# Reading a nanobody interface on RsfS

A tryptophan sits on a strand of the ribosomal silencing factor RsfS from Bacteroidota, in a site that mixes hydrophobic side chains with acidic ones. What should a nanobody place against it?

Target sequence: MGENNPELVASKELVNTIVEGIQEKKGANITILDLRKIENMIAEYFVICDGDSNVHVDALSDSVEEVVRRDAGEKPFHVEGKQNAEWILLDYMNVVVHVFQKQVRNYYNLEELWADAGRTDIENLF

Starting nanobody: QVQLVESGGGLVQAGGSLRLSCAASGFTFRTSNVAWFRRAPGKEREFVAAIRVLIGFATYADSVKGRFTISRDHAKNTVSLQMNSLRPEDTAVYYCAATERRDIDVPSEDEYDYWGQGTRVTVSA

Predicted starting complex, target first:
């Protein structure tokens, strides 16, 4: 039996595709939380970024959906928050994307809430 | 048919602990706000704690902060309330409530669409 888990490989590929979608519209401060070691988490990864306005946050979320659909053939299971665009959540089941305005990100502070998660920060490309 | 069922209530001495559980059928908590409310004899129902299940973000009433912990178990589709350092004033019927709406006034009972029947907690002096 091979040790590769097809579902795990798909999750990492999905994360990479999401990051590309965020970077396409200059999303900032991309953080990946690896939740797989935390008991009973409903997702394997959180991908977190911020934009500087509700218009930017909306554009980031649209870019992620478009890039993921185009390059990975995936649609989110659930999308929330597009009306106000202070925090847009894209739920791909095994990966959940969080696009925040910065002040809202600081309030929820998911990185601190899940400090036991594996954390990777992606350097801004701008 | 959505049903929420509470369990874990009972009689406990002051300073003791209880763990309440809320199980859902016909409904998945994953993207829900789930809350515990309580009603003491002769009083109105009041907010105790809530959790945004998907992200694990919890909110507590001031009166229980530091003593109660709300948590979720995705595999079992349950939400739990661990109640430590119980006091006689914690005596109440405890209700589980849920909604799929995200942007709600968390302490307001009017925001919650589904309710359980309640489980009785009695804390003796």
């Amino acid at each position: 039996m091979g040790e590769n888990n097809p579902e795990l490989v798909a999750s990492k590929e999905l994360v990479n595709t999401i990051v590309e979608g965020i970077q396409e519209k200059k999303g900032a401060n991309i953080t990946i939380l690896d939740l797989r070691k935390i008991e009973n988490m409903i997702a394997e990864y959180f991908v977190i970024c911020d934009g500087d306005s509700n218009v930017h946050v909306d554009a980031l979320s649209d870019s992620v959906e478009e890039v993921v659909r185009r390059d990975a053939g995936e649609k989110p299971f659930h999308v929330e928050g597009k009306q106000n665009a202070e925090w847009i959540l894209l739920d791909y089941m095994n990966v959940v994307v969080h696009v925040f305005q910065k002040q809202v990100r600081n309030y929820y502070n998911l990185e601190e809430l899940w400090a036991d998660a594996g954390r990777t920060d992606i350097e801004n490309l701008f | 048919q959505v049903q929420l069922v509470e369990s874990g209530g009972g009689l406990v001495q002051a300073g003791g602990s209880l763990r309440l559980s809320c199980a859902a059928s016909g409904f998945t908590f994953r993207t829900s706000n789930v809350a515990w409310f309580r009603r003491a004899p002769g009083k109105e129902r009041e907010f105790v704690a809530a959790i945004r299940v998907l992200i694990g973000f919890a909110t507590y009433a001031d009166s229980v902060k530091g003593r109660f912990t709300i948590s979720r178990d995705h595999a079992k589709n349950t939400v739990s309330l661990q109640m430590n350092s119980l006091r006689p004033e914690d005596t109440a019927v405890y209700y589980c409530a849920a909604t799929e709406r995200r942007d709600i006034d968390v302490p307001s009972e009017d925001e919650y669409d589904y309710w359980g029947q309640g489980t009785r907690v009695t804390v003796s002096a």

Every structure and binding outcome here comes from computed models of the complex, not from measurement. Numbering runs sequentially along each chain and follows no antibody scheme.

That tryptophan is target W87. At the start, the binder's CDR2 lays L54, I55 and F57 on the hydrophobic surface that includes it, while R30 in CDR1 and R102 in CDR3 pair with target D91 and E80, respectively. Each mutant is built from and compared with the current lead, initially this design.

## T31I+A58P+R101E

Problem: What does T31I+A58P+R101E do to predicted affinity?

Solution: It lowers it sharply. Binder T31 rests on target H78 in the lead, while A58 (CDR2) and R101 (CDR3) make no lasting contact. The mutant cannot be placed reliably. Proline may distort CDR2, or glutamate may repel the acidic site.

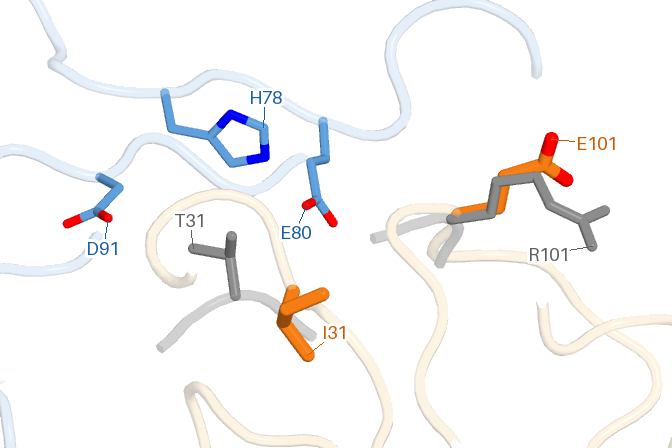
T31I and R101E overlaid on the lead's pose near target H78, E80 and D91, with old side chains gray, new ones orange and target residues blue. The close-ups each come from a single predicted structure, whose polar contacts are dashed; the text goes by what most predictions agree on, which may be fewer bonds.

## R30L+T31V

Problem: Is the modelled binding of R30L+T31V stronger or weaker?

Solution: Much weaker, with no dependable pose. Besides pairing with target D91, binder R30 lies against target I42 and M93 and hydrogen-bonds to their backbones. Leucine cannot supply those polar links, though T31V may share the blame.

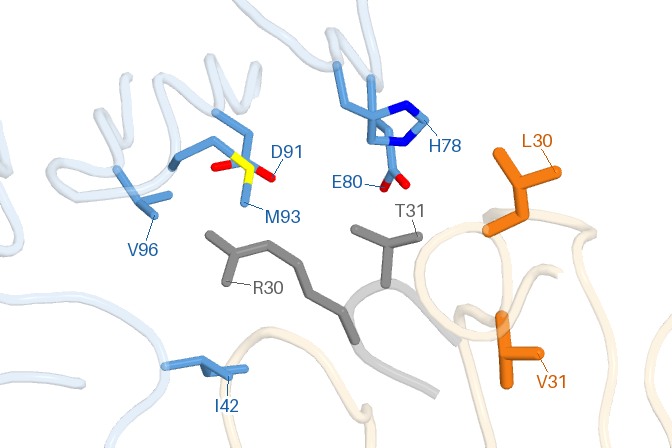
R30L+T31V overlaid on the lead's pose near target I42, H78, D91 and M93.

## R52Y+I55L+F57M

Problem: Is R52Y+I55L+F57M likely to make the binder stickier?

Solution: No, it is predicted to be less sticky. In the lead, R52 grazes target W87 and Y108, I55 meets target W87 and L110, and F57 meets target Y107 and Y108. The replacements are largely hydrophobic, yet docking becomes uncertain, so shape may matter.

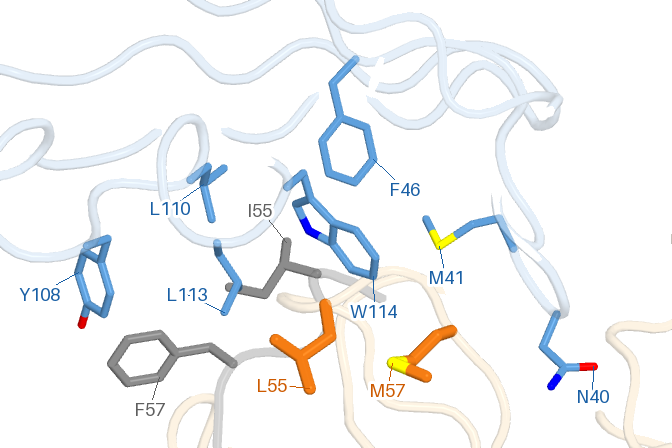
I55L and F57M with target F46, Y108, L110 and W114.

## R30V+I55P+D103E

Problem: Better, worse or a tie: how does R30V+I55P+D103E rank?

Solution: Far worse in the prediction, which finds no settled pose. Valine cannot form a salt bridge with target D91, and proline may disrupt binder I55's backbone hydrogen bond to target W114. D103, in CDR3, only brushes target N84 beforehand.

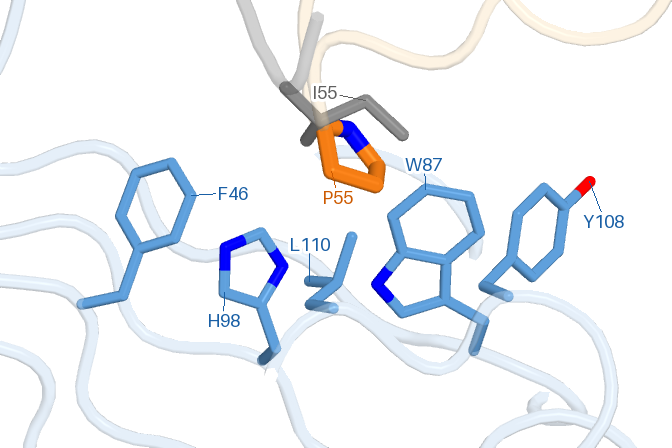
I55P overlaid on the lead's pose near target F46, W87 and L110.

## R102V

Problem: Does R102V enhance computed binding?

Solution: Yes, greatly. The arginine forms a salt bridge with target E80 and a hydrogen bond to the backbone of target W87. Valine gives up both and nestles against those same residues. Compact nonpolar packing apparently outweighs polar bonds from a long, flexible side chain here. This mutant becomes the current lead.

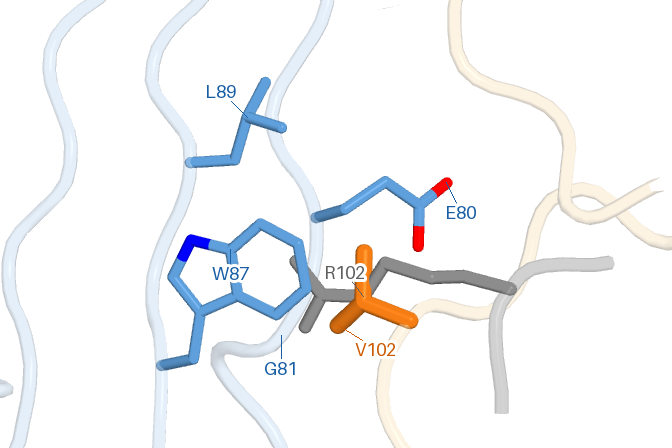
R102V with target E80, W87 and L89.

## R30Y+I55M+D103G

Problem: Does R30Y+I55M+D103G help or harm predicted binding?

Solution: It harms it badly, leaving no trustworthy pose. Tyrosine removes the charge facing target D91, methionine replaces a branched side chain now seated among target F46, W87, Y108 and L110, and glycine may loosen CDR3. Any could contribute.

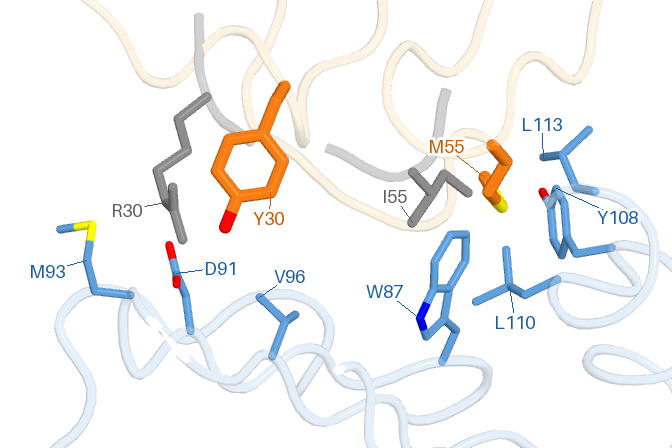
R30Y and I55M with target W87, D91, M93 and Y108.

## T31L

Problem: What happens to expected affinity with T31L?

Solution: It falls. Both threonine and leucine lean on target H78, so the contacts do not explain the loss. This CDR1 position may prefer something small or polar.

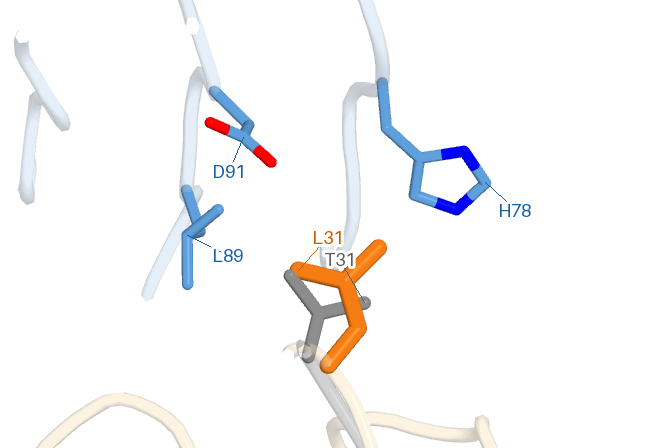
T31L with target H78, L89 and D91.

## D103T

Problem: Which word fits the modelled binding of D103T, stronger or weaker?

Solution: Weaker. A glancing contact with target N84 gives way to one with target Y108, and binder framework residue R72 gains contact with target W114. These shifts offer no clear reason for the decline.

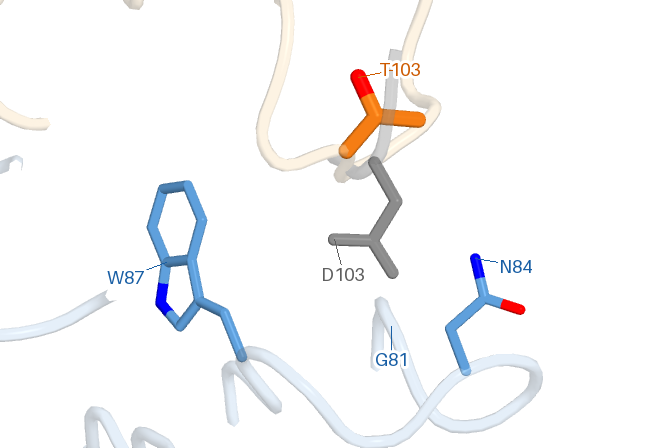
D103T with target G81, N84 and W87.

## R30I+F57Y+V102R

Problem: Should we expect a stickier binder from R30I+F57Y+V102R?

Solution: No, a less sticky one, modelled in a different pose. Binder position 30 leaves target D91 for W87 and Y108, and position 57 moves to target I42. Binder R102 now meets target L113 and W114 and pairs with target D116. The new contacts apparently do not repay the old.

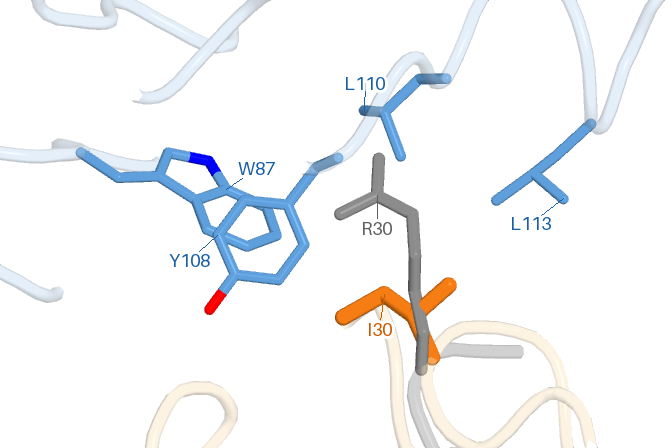
R30I near target W87 and Y108, with the lead laid onto the mutant's pose.

## T31L+I55M+F57M

Problem: Would you tag T31L+I55M+F57M better, worse or a tie?

Solution: Far worse, by prediction, and its placement is unresolved. T31L is already unfavorable alone. Flexible methionines may also be poor substitutes for branched I55 and for the F57 ring, which lies against target Y107, Y108 and L113.

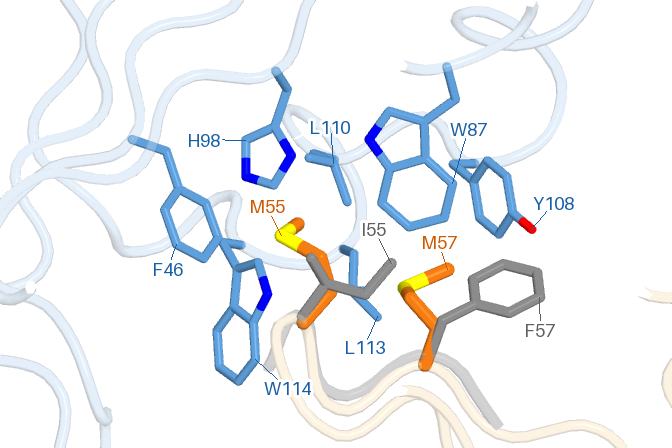
I55M and F57M overlaid on the lead's pose near target W87, Y108 and L113.

## R30I+F57R+E100G

Problem: Is predicted binding enhanced by R30I+F57R+E100G?

Solution: No, it is greatly diminished, with no convincing pose. The binder loses its partner for target D91 and swaps a packed aromatic ring for a charge, both plausible costs. E100, in CDR3, only skims target H78 and E80 in the lead.

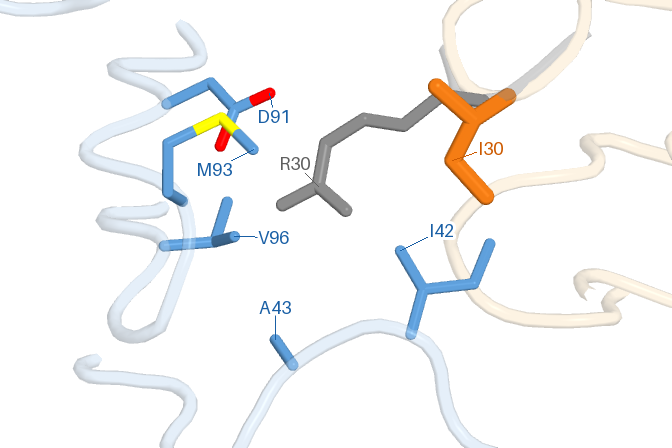
R30I overlaid on the lead's pose near target I42, D91 and M93.

## R52S+I55T+E100R

Problem: Help or harm: what does R52S+I55T+E100R do to computed binding?

Solution: It does severe harm, and the docking is unreliable. Binder R52 and I55 both press on target W87 in the current lead. Smaller polar replacements probably cover it poorly, although the charge reversal at binder position 100 may also count.

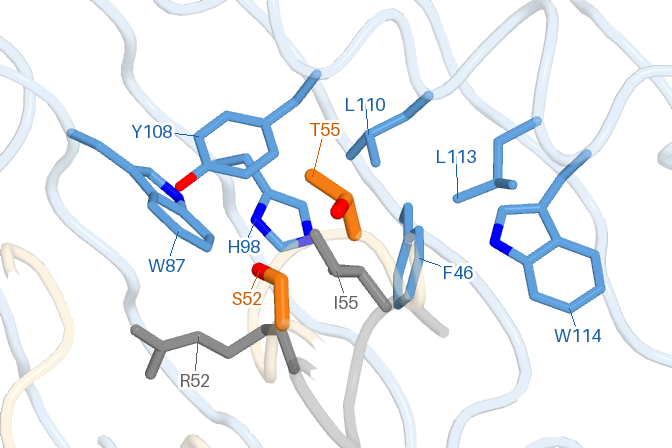
R52S and I55T overlaid on the lead's pose near target F46, W87 and Y108.

## R30G

Problem: How does R30G change predicted affinity?

Solution: It lowers it. Glycine keeps none of arginine's contacts with target I42, D91 and M93, and binder T31 slips off target H78. A new backbone hydrogen bond between framework H74 and target N40 evidently cannot compensate. This single mutation isolates the value of R30.

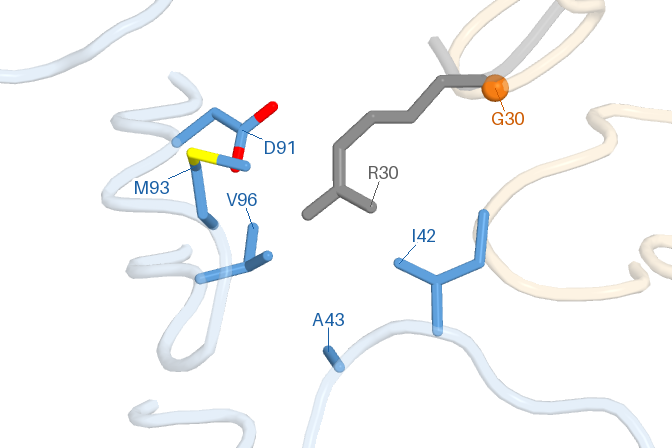
R30G with target I42, D91 and M93.

## L54R+F57I+D103T

Problem: Stronger or weaker: what binding do you predict for L54R+F57I+D103T?

Solution: Far weaker, with no secure pose in the model. Binder L54 sits among target I42, F46, L89 and V96, where burying a charge is probably costly. The mutant also loses the F57 ring and carries D103T, unfavorable by itself.

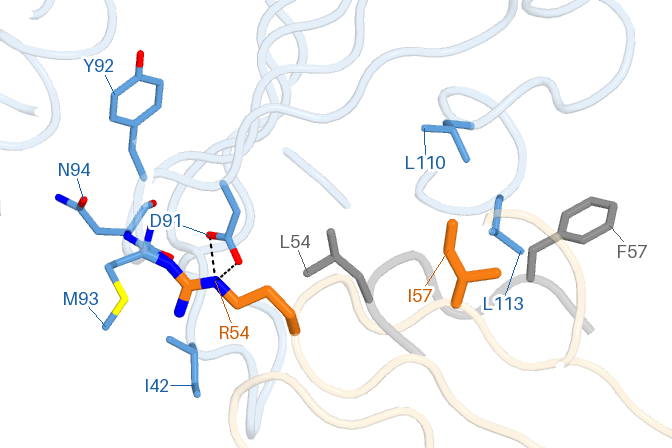
L54R and F57I with target I42, D91, M93 and L113.

## R30I+T59Y+V102R

Problem: Is R30I+T59Y+V102R likely to stick better to RsfS?

Solution: No, it is predicted to be much less sticky, and its pose is doubtful. It removes the salt bridge to target D91 and undoes the favorable R102V. Binder T59, in CDR2, has no regular contact to lose, and tyrosine's effect there is unknown.

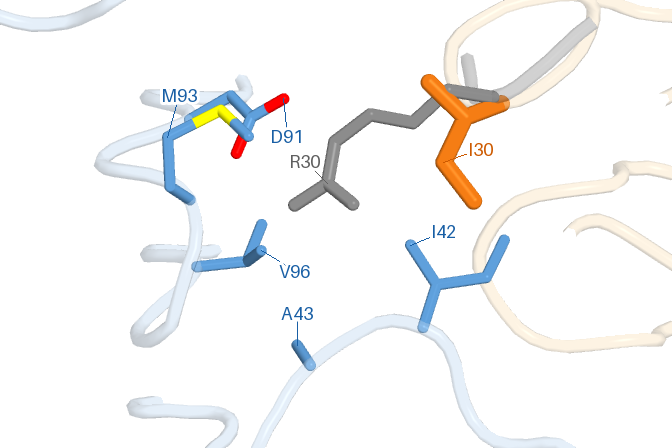
R30I superimposed on the lead's pose beside target I42, D91 and M93.

## L54F+F57R+V102R

Problem: Which tag suits L54F+F57R+V102R: better, worse or tie?

Solution: Far worse, as modelled, with no clear docking. Phenylalanine may crowd the space beside target F46 and V96, while arginines replace two hydrophobic contacts, binder F57 and V102. The costs cannot be separated.

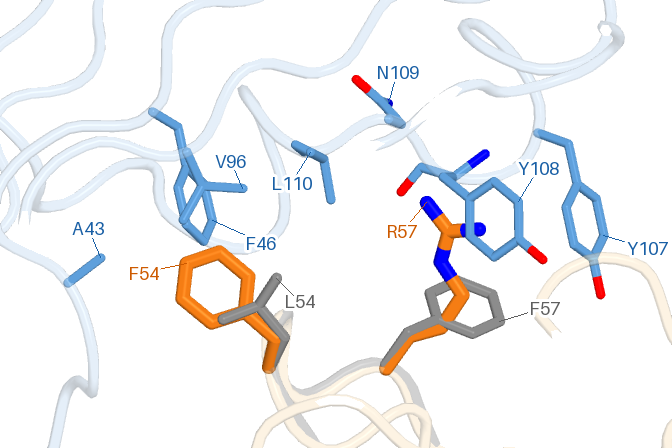
L54F and F57R overlaid on the lead's pose near target F46, V96, Y107 and Y108.

## V53T+E100Q

Problem: Does V53T+E100Q enhance predicted binding?

Solution: Yes. Position 53 in CDR2 loses a faint contact with target I42, and Q100 skims target H78 and E80 as glutamate does. Binder H74 gains a backbone hydrogen bond with target N40, while T31 leaves target H78. These changes do not clearly explain the gain, and neither mutation is tested alone. Both pass into the current lead.

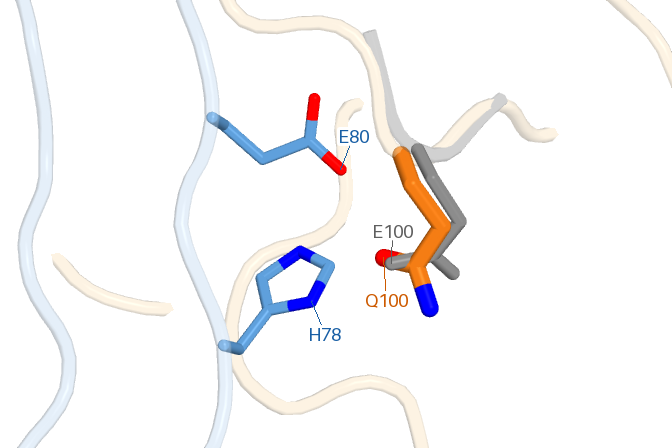
E100Q with target H78 and E80.

## R52H+Q100E+P107Y

Problem: Does R52H+Q100E+P107Y help or harm modelled binding?

Solution: It helps. Binder H52 stays against target W87 but gives up arginine's packing and hydrogen bond with target Y108. The restored E100 rests on target H78 despite the like charge of nearby target E80, so neutrality there is not required. Binder position 107, in CDR3, has no stable contact before or after. Target L89 trades binder L54 for V102. No single mutation can take the credit, and all three carry forward.

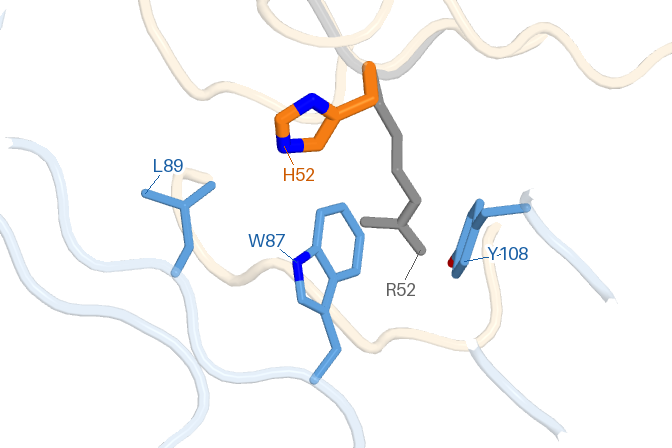
R52H with target W87, L89 and Y108.

## R52H+V53T+V102+P107Y together

The best design overall differs from the start by R52H+V53T+R102V+P107Y. It ranks far above the start in predicted binding, and its interface is modelled with confidence.

Final nanobody: QVQLVESGGGLVQAGGSLRLSCAASGFTFRTSNVAWFRRAPGKEREFVAAIHTLIGFATYADSVKGRFTISRDHAKNTVSLQMNSLRPEDTAVYYCAATERVDIDVYSEDEYDYWGQGTRVTVSA

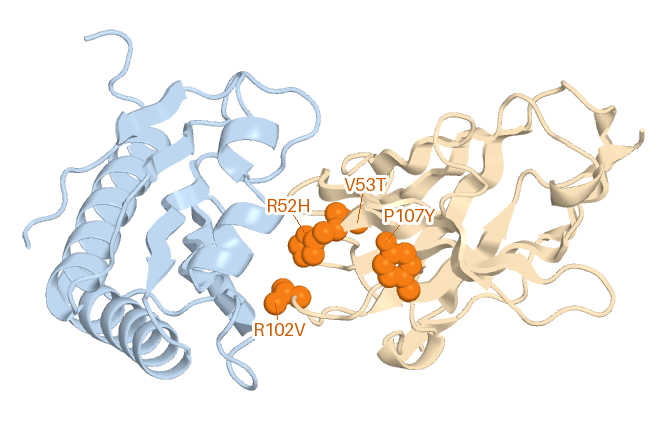
The whole final complex, with the target pale blue, the binder pale orange and side chains that differ from the start as orange spheres.

So what does RsfS want from a binder? The predictions favor a hydrophobic CDR2 with particular shapes: leucine at 54 against target F46 and V96, isoleucine at 55 among target F46, W87, Y108 and L110, and phenylalanine at 57 against target Y107, Y108 and L113. Position 55 also makes a backbone hydrogen bond with target W114. These preferences are inferred from contacts and combined mutations.

Single mutations give firmer guidance. The predictions favor arginine at binder position 30, paired with target D91, and compact valine at 102, against target E80, W87 and L89. They prefer threonine to leucine at 31, where it hydrogen-bonds to target H78 in the final model, and aspartate to threonine at 103.

They disfavor removing R30 or returning arginine to 102, as well as combinations that bring charge, proline or altered shapes to binder positions 54, 55 and 57. Each salt bridge has to be judged in its setting: the models favor keeping the one to target D91 and trading the one to target E80 for nonpolar packing.